# A minibinder against an arginine-rich surface of a bacterial DUF559 protein

The surface that the binder covered on its target, a bacterial DUF559 domain-containing protein, was formed from helices and loops and was rich in positively charged arginines. All structures and outcomes reported here were computed from a structural model and remain unverified by measurement.

Target sequence: MGDLRARQLRRNMTEAEKRLWSRLRSNRLGAHFRRQHRVGPYIVDFACLERKLFVEVDGGQHNEPDGLAHDARRTGFLRRDGYTVLRFWNNDVLARTDDVVETIWHHLNPANR

Starting sequence of the 79-residue minibinder: PNKKIVRELLKIAEEEGDLEKMVELAKKAFEEIEASEDTSEEAKKEKEFYRNALEDVMDLAEDEELEEMKEYLKKLLKQ

In the starting complex, the binder's third helix lay across this surface. Its Asn52, Glu55 and Asp56 gathered around target His32, with Glu55 also forming a salt bridge to target Arg34, while its Met58 rested against target Leu4 and Arg7. Further along, binder Asp59, Glu62 and Asp63 faced target Arg7, Trp21, Arg25 and Arg35. Beyond that helix, binder Glu65, Glu68 and Tyr72 covered the target loop bearing Arg25, Ser26 and Arg28.

Each mutant was made from the running best, initially the starting design, and compared with it.

## 1. D18N, M22L, S36E and E48I

Set against the starting design, the mutant carrying D18N, M22L, S36E and E48I was predicted to be a stronger binder. Binder positions 18 and 36 lay in loops, 22 in helix 2 and 48 in helix 3, and none touched the target consistently before or after substitution. Elsewhere, binder Leu60 came to rest against target Arg25, but the gain could not be traced to any one substitution. All four were carried forward.

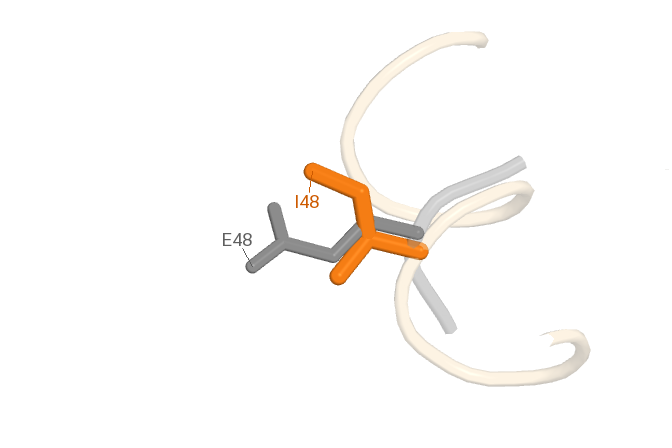
The binder's E48I substitution, with the old side chain gray and the new one orange; target residues, blue in the close-ups, are too distant to appear here. Throughout, dashed lines are the polar contacts of just the one model drawn; the text goes by what most predictions agree on, which may be fewer bonds.

## 2. K11E and L60E

Together, K11E and L60E were expected to leave the binder far less able to bind the target. Binder Lys11, in helix 1, had made no lasting contact, whereas Leu60, in helix 3, had leaned on target Arg25. The mutant could not be placed reliably on the target and was discarded. A nearby arginine apparently did not guarantee that added negative charge would help, although either substitution could have been responsible.

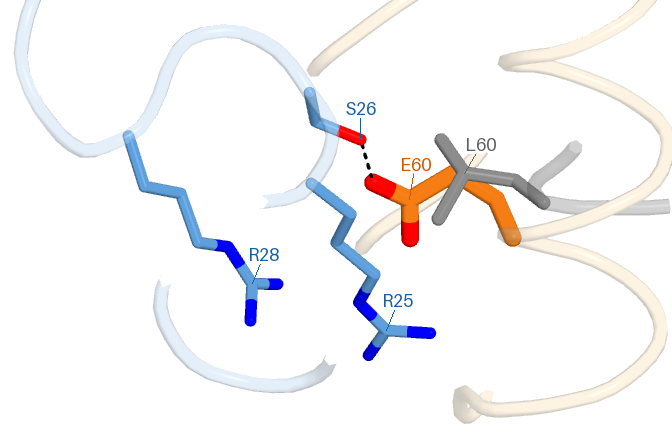
The binder's L60E substitution beside target Arg25, Ser26 and Arg28.

## 3. N52A, D56S, L60D and E62D

The modelled complex bearing N52A, D56S, L60D and E62D was far looser than that of the running best. Along helix 3, binder Asn52 had touched target His32, Asp56 had hydrogen-bonded to that histidine and touched target Ser26, Leu60 had met target Arg25, and Glu62 had paired with target Arg10 and Arg35. Shorter side chains may have fallen short of these partners, but no dependable arrangement emerged to confirm this. None of the substitutions was kept.

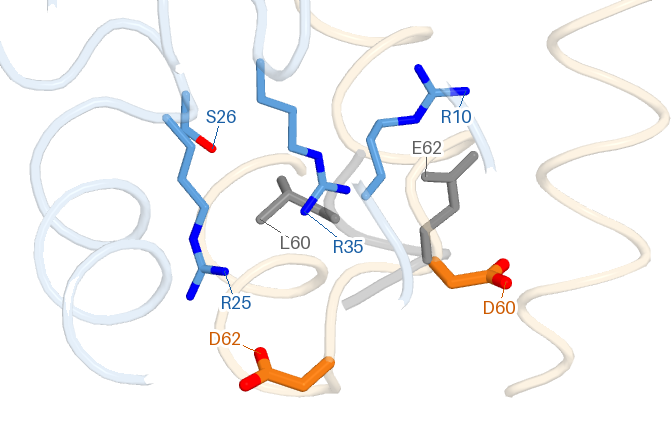
L60D and E62D, superimposed on the earlier binder's position, with target Arg10, Arg25, Ser26 and Arg35.

## 4. N52H, E55W, D63Y and E65Y

With N52H, E55W, D63Y and E65Y on the binder, predicted affinity fell far below the running best. Besides altering a neighbour of target His32, this set replaced acidic side chains with aromatic ones. Binder Glu55 had formed a salt bridge with target Arg34, Asp63 with target Arg25 and Arg35, and Glu65 with target Arg25. Bulky neutral rings plausibly could not stand in for those charges. The binding mode became uncertain, and the mutant was set aside.

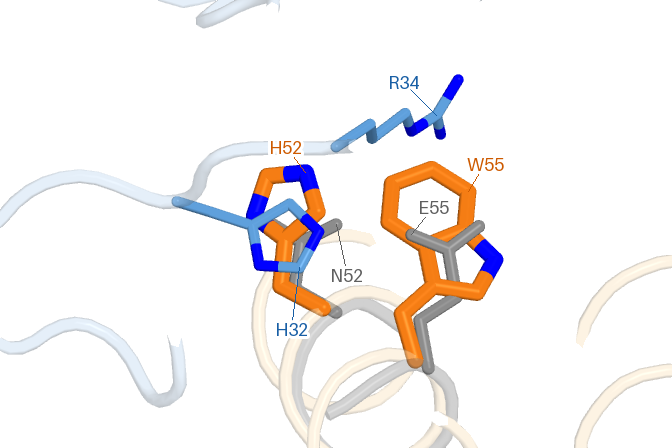
E55W and N52H, overlaid on the earlier complex, near target His32 and Arg34.

## 5. E68L

The computed affinity of the E68L mutant came out behind that of the running best. From helix 4, binder Glu68 had formed salt bridges with target Arg25 and Arg28 and a hydrogen bond with target Ser26. Leucine, whose side chain can form neither, only grazed the arginines. This polar loop therefore seemed to favor a carboxylate, and Glu68 was retained.

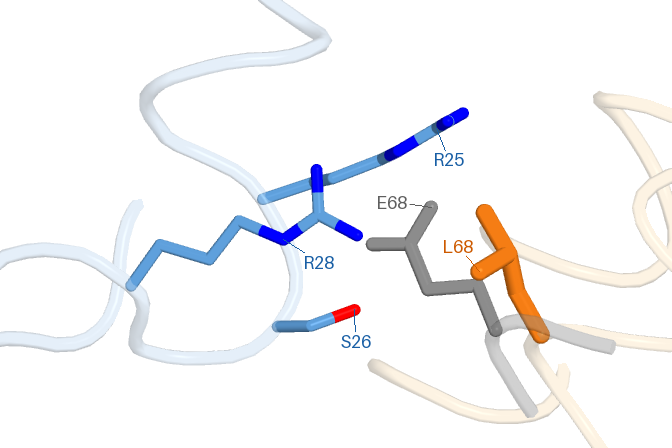
The binder's E68L substitution facing target Arg25, Ser26 and Arg28.

## 6. A53L

For A53L, the prediction was a probable gain in affinity. Neither alanine nor leucine at this helix 3 position made sustained contact with the target. Binder Asp63 and Glu68 gained packing against target Arg25, while binder Leu60 lost it and binder Asp56 drew away from target Ser26. The larger side chain may have adjusted the binder's own packing, but the contacts offered no clear explanation. A53L joined the running best.

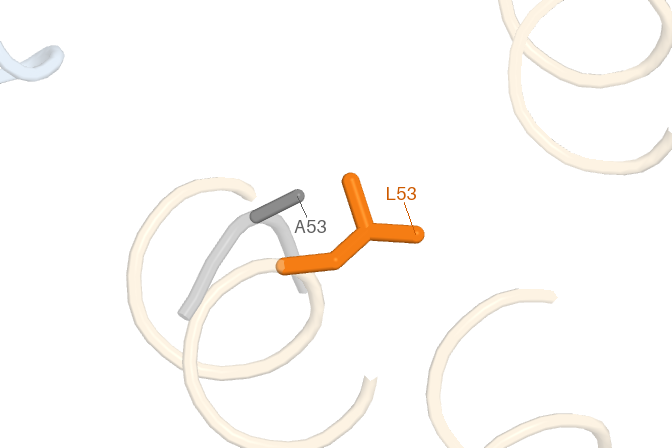
The binder's A53L substitution, with no target residue near enough to be drawn.

## 7. P1M and L54A

Compared with the running best, the mutant carrying P1M and L54A was predicted to bind more strongly. The binder's first residue remained without steady contact. In helix 3, binder Ala54 settled against target Leu4, which the larger leucine had not done, and in helix 4, binder Lys75 gained a hydrogen bond to the backbone of target Asn27. A small side chain may have allowed a closer approach, though its effect was not separated from that of P1M. Both substitutions were carried forward.

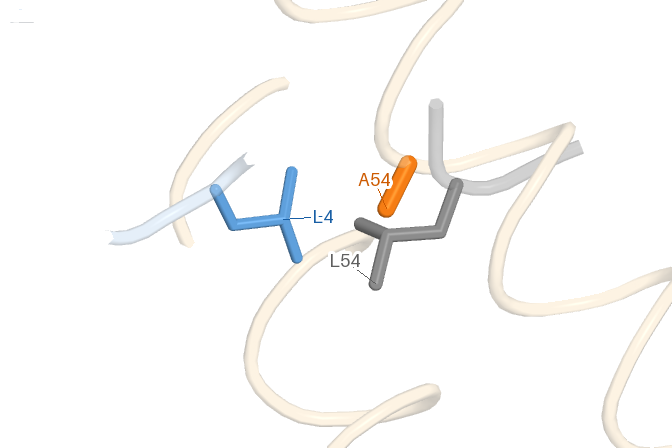
The binder's L54A substitution next to target Leu4.

## 8. D63E

D63E was expected to leave the binder much less able to bind. Binder Asp63, in helix 3, had hydrogen-bonded to target Trp21 while bridging target Arg25 and Arg35. Glutamate held only Arg25, and binder Glu65 and Glu68 also lost packing against the target loop. Because the charge was unchanged, the added methylene group probably put the carboxylate out of register with its partners. Aspartate was retained.

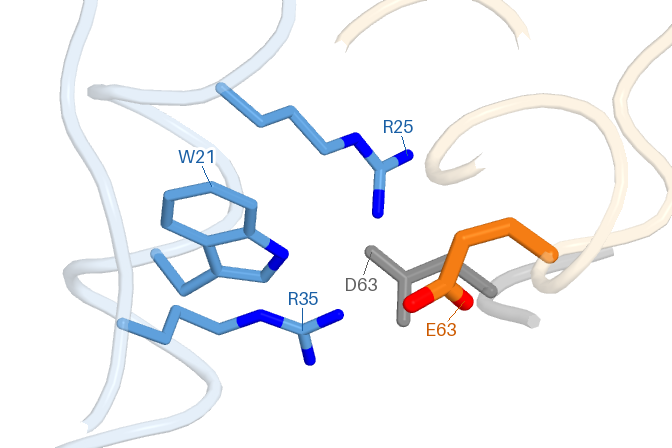
The binder's D63E substitution among target Trp21, Arg25 and Arg35.

## 9. N52E, D63L, E65D and E68D

The complex bearing N52E, D63L, E65D and E68D was predicted to be much looser than that of the running best. The substitutions put a charge where the binder had met target His32, removed the carboxylate between target Trp21, Arg25 and Arg35, and shortened other acidic side chains reaching target Arg25. Any of these could have contributed, and no trustworthy placement was obtained. The running best stood.

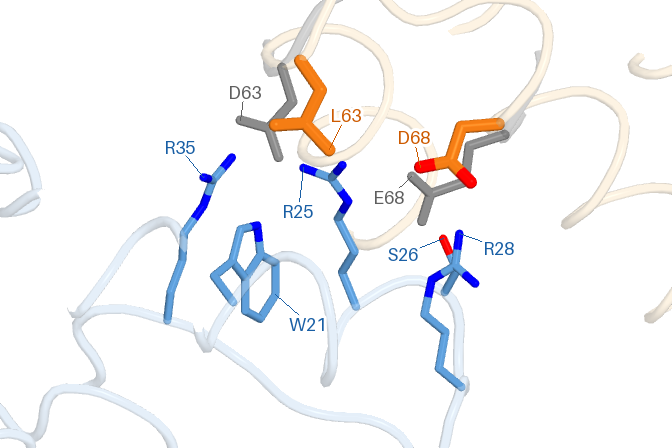
D63L and E68D, superimposed on the earlier complex, with target Trp21, Arg25, Ser26, Arg28 and Arg35.

## 10. E31K, S40G, Y50S and N52E

With E31K, S40G, Y50S and N52E, modelled affinity decreased sharply relative to the running best. Of the binder residues replaced, only Asn52 had consistently touched the target, at His32. The mutant's position on the target was unresolved, so disruption of that contact could not be distinguished from indirect effects on the binder's fold or charge. It was not taken further.

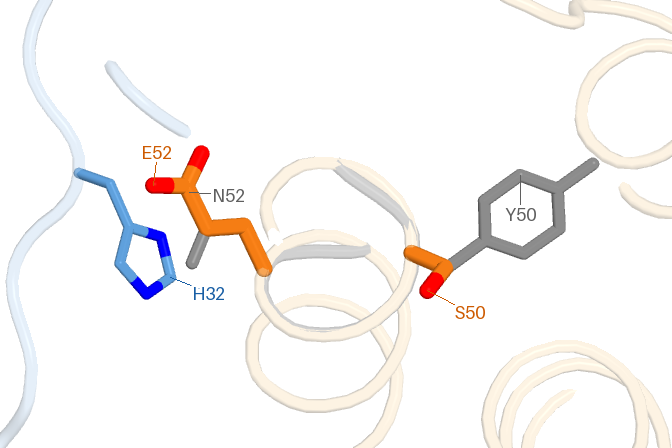
N52E and Y50S, overlaid on the earlier complex, with target His32.

## 11. E68Y

The predicted affinity of the E68Y mutant came out far behind the running best. Tyrosine removed the carboxylate that had engaged target Arg25, Ser26 and Arg28, and no reliable complex remained. As with leucine, the lost charge probably mattered, and the rigid ring may also have fitted poorly against the loop. Binder Glu68 again stayed.

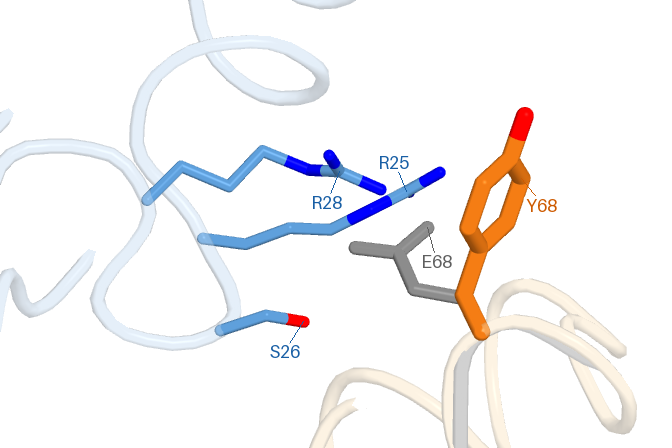
E68Y, laid over the earlier complex, beside target Arg25, Ser26 and Arg28.

## 12. F30M, E55D, L60Y and E71S

For F30M, E55D, L60Y and E71S together, the prediction was a large loss of affinity. In helix 2, binder Met30 lacked the contact that Phe30 had made with target Leu4, and in helix 4, Ser71 gave up a glancing contact with target Arg28. Binder Asp55 still engaged target His32 and Arg34. Binder Tyr60 lay against target Arg25, as Leu60 once more did in the running best, and added a hydrogen bond to target Ser26.

However, the binder shifted. Its Arg51 moved away from the like-charged target Arg34, but its Asp56 and Asp63 lost their hydrogen bonds to target His32 and Trp21, respectively. Local gains seemed to be outweighed by a poorer overall fit, and the mutant was dropped.

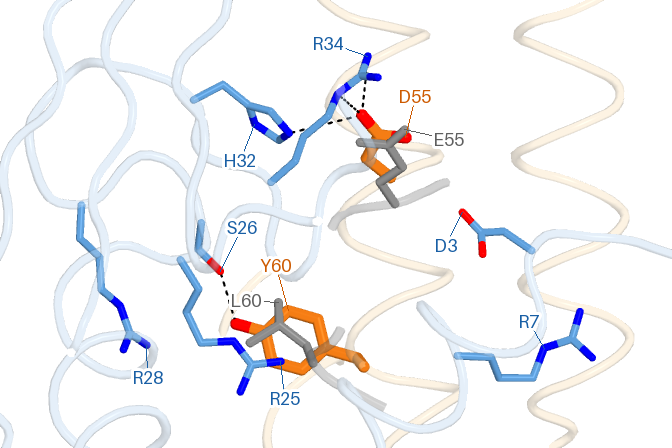
The binder's E55D and L60Y substitutions, with target residues including Arg25, Ser26, His32 and Arg34.

## 13. N52Q and Y72A

Set against the running best, the mutant carrying N52Q and Y72A was a far weaker predicted binder. One substitution lengthened the side chain touching target His32, and the other removed the helix 4 ring that had covered target Ser26. Crowding at the first site or lost packing at the second could explain the result, but the binding geometry was too uncertain to tell. Neither was kept.

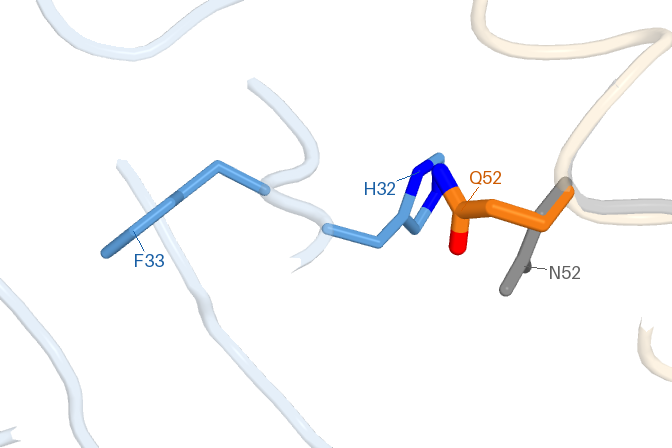
N52Q, superimposed on the earlier complex, near target His32 and Phe33.

## 14. E55R and L60F

E55R and L60F were expected to leave the binder far less able to hold the target. Arginine reversed the charge that had paired with target Arg34, while phenylalanine added bulk beside target Arg25. Repulsion was a plausible cause, although it was not tested separately and the mutant had no well-defined binding mode. The running best was unchanged.

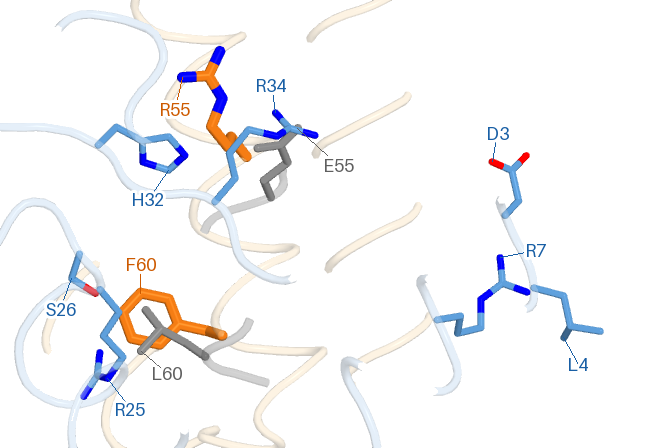
The binder's E55R and L60F substitutions, with target residues including Arg25, His32 and Arg34.

## 15. E65Q

The modelled complex bearing E65Q was about as tight as that of the running best. In the loop between binder helices 3 and 4, glutamine preserved the packing against target Arg25 but lost the salt bridge. That charge appeared dispensable, perhaps because binder Asp63 and Glu68 already paired with the same arginine. Offering no clear advantage, the substitution was not adopted.

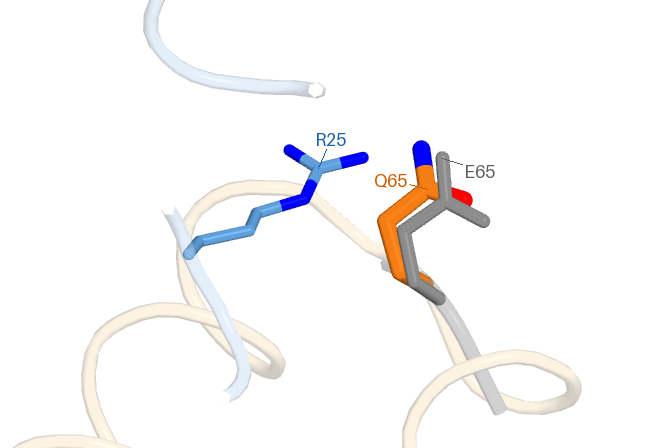
The binder's E65Q substitution alongside target Arg25.

## 16. E55N

With E55N on the binder, computed affinity dropped steeply relative to the running best. Binder Glu55 had hydrogen-bonded to target His32 and formed a salt bridge with target Arg34, whereas the mutant could not be positioned with confidence. Asparagine is both shorter and neutral, so charge, reach or both probably mattered here. Glutamate was retained.

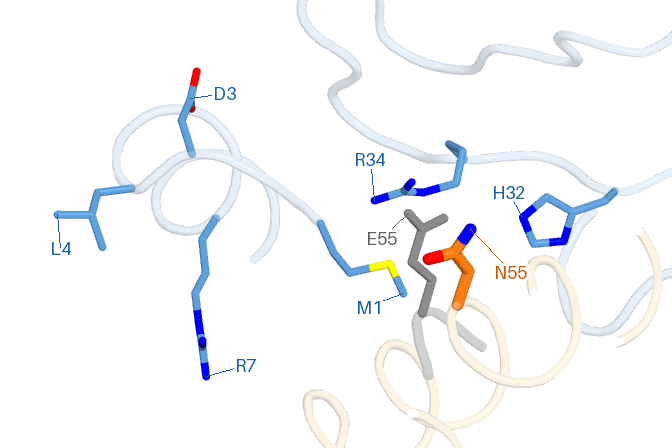
The binder's E55N substitution, with target residues including Leu4, Arg7, His32 and Arg34.

## 17. N52L and E55M

The predicted affinity of the mutant carrying N52L and E55M came out far behind the running best. Both substitutions placed hydrophobic side chains where polar ones had met target His32, and methionine could not supply the salt bridge to target Arg34. No convincing arrangement was found, consistent with a preference for polar partners at this patch, although the individual effects were not separated. The mutant was discarded.

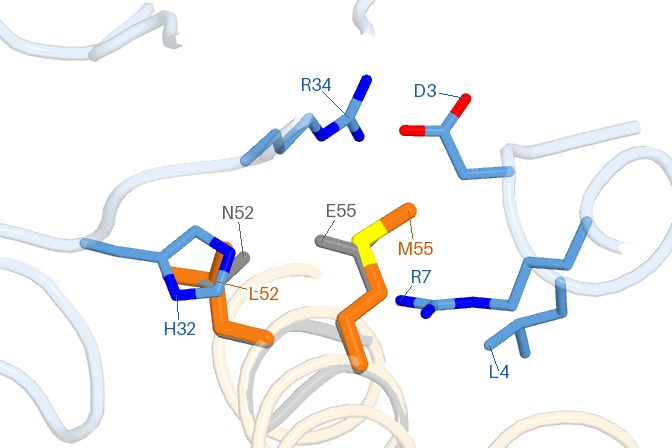
E55M and N52L, overlaid on the earlier complex, with target residues including His32 and Arg34.

## The final design

The overall best was mutant 7, which had accumulated P1M, D18N, M22L, S36E, E48I, A53L and L54A. It was predicted to bind far better than the starting design, through a confidently modelled interface.

Final sequence: MNKKIVRELLKIAEEEGNLEKLVELAKKAFEEIEAEEDTSEEAKKEKIFYRNLAEDVMDLAEDEELEEMKEYLKKLLKQ

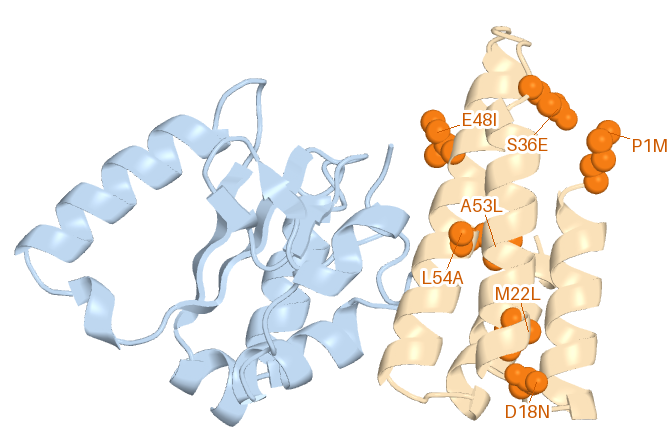
The whole final complex, with the target pale blue, the binder pale orange and side chains that differ from the start shown as orange spheres.

## What the predictions favored

The predictions favored precisely placed acidic side chains against this basic surface. Single substitutions gave the clearest support for binder Glu55 against target His32 and Arg34, the short Asp63 among target Trp21, Arg25 and Arg35, and Glu68 against target Arg25, Ser26 and Arg28. Binder Asp59 and Glu62 paired with target Arg7 and Arg35, and binder Asn52 and Asp56 met target His32, although none was tested alone. Binder position 65 accepted neutral glutamine.

Around these polar contacts, the favored design packed Phe30 and the small Ala54 against target Leu4, Met58 against target Arg7, Leu60 against target Arg25 and Tyr72 against target Ser26, while its Lys75 hydrogen-bonded to the backbone of that target loop.

Every predicted gain came from substituting positions that had lacked steady target contact. The predictions thus favored preserving the acidic core and refining its surroundings, while avoiding neutral or positive residues at binder position 55, a longer or uncharged side chain at 63, and hydrophobic or aromatic replacements at 68.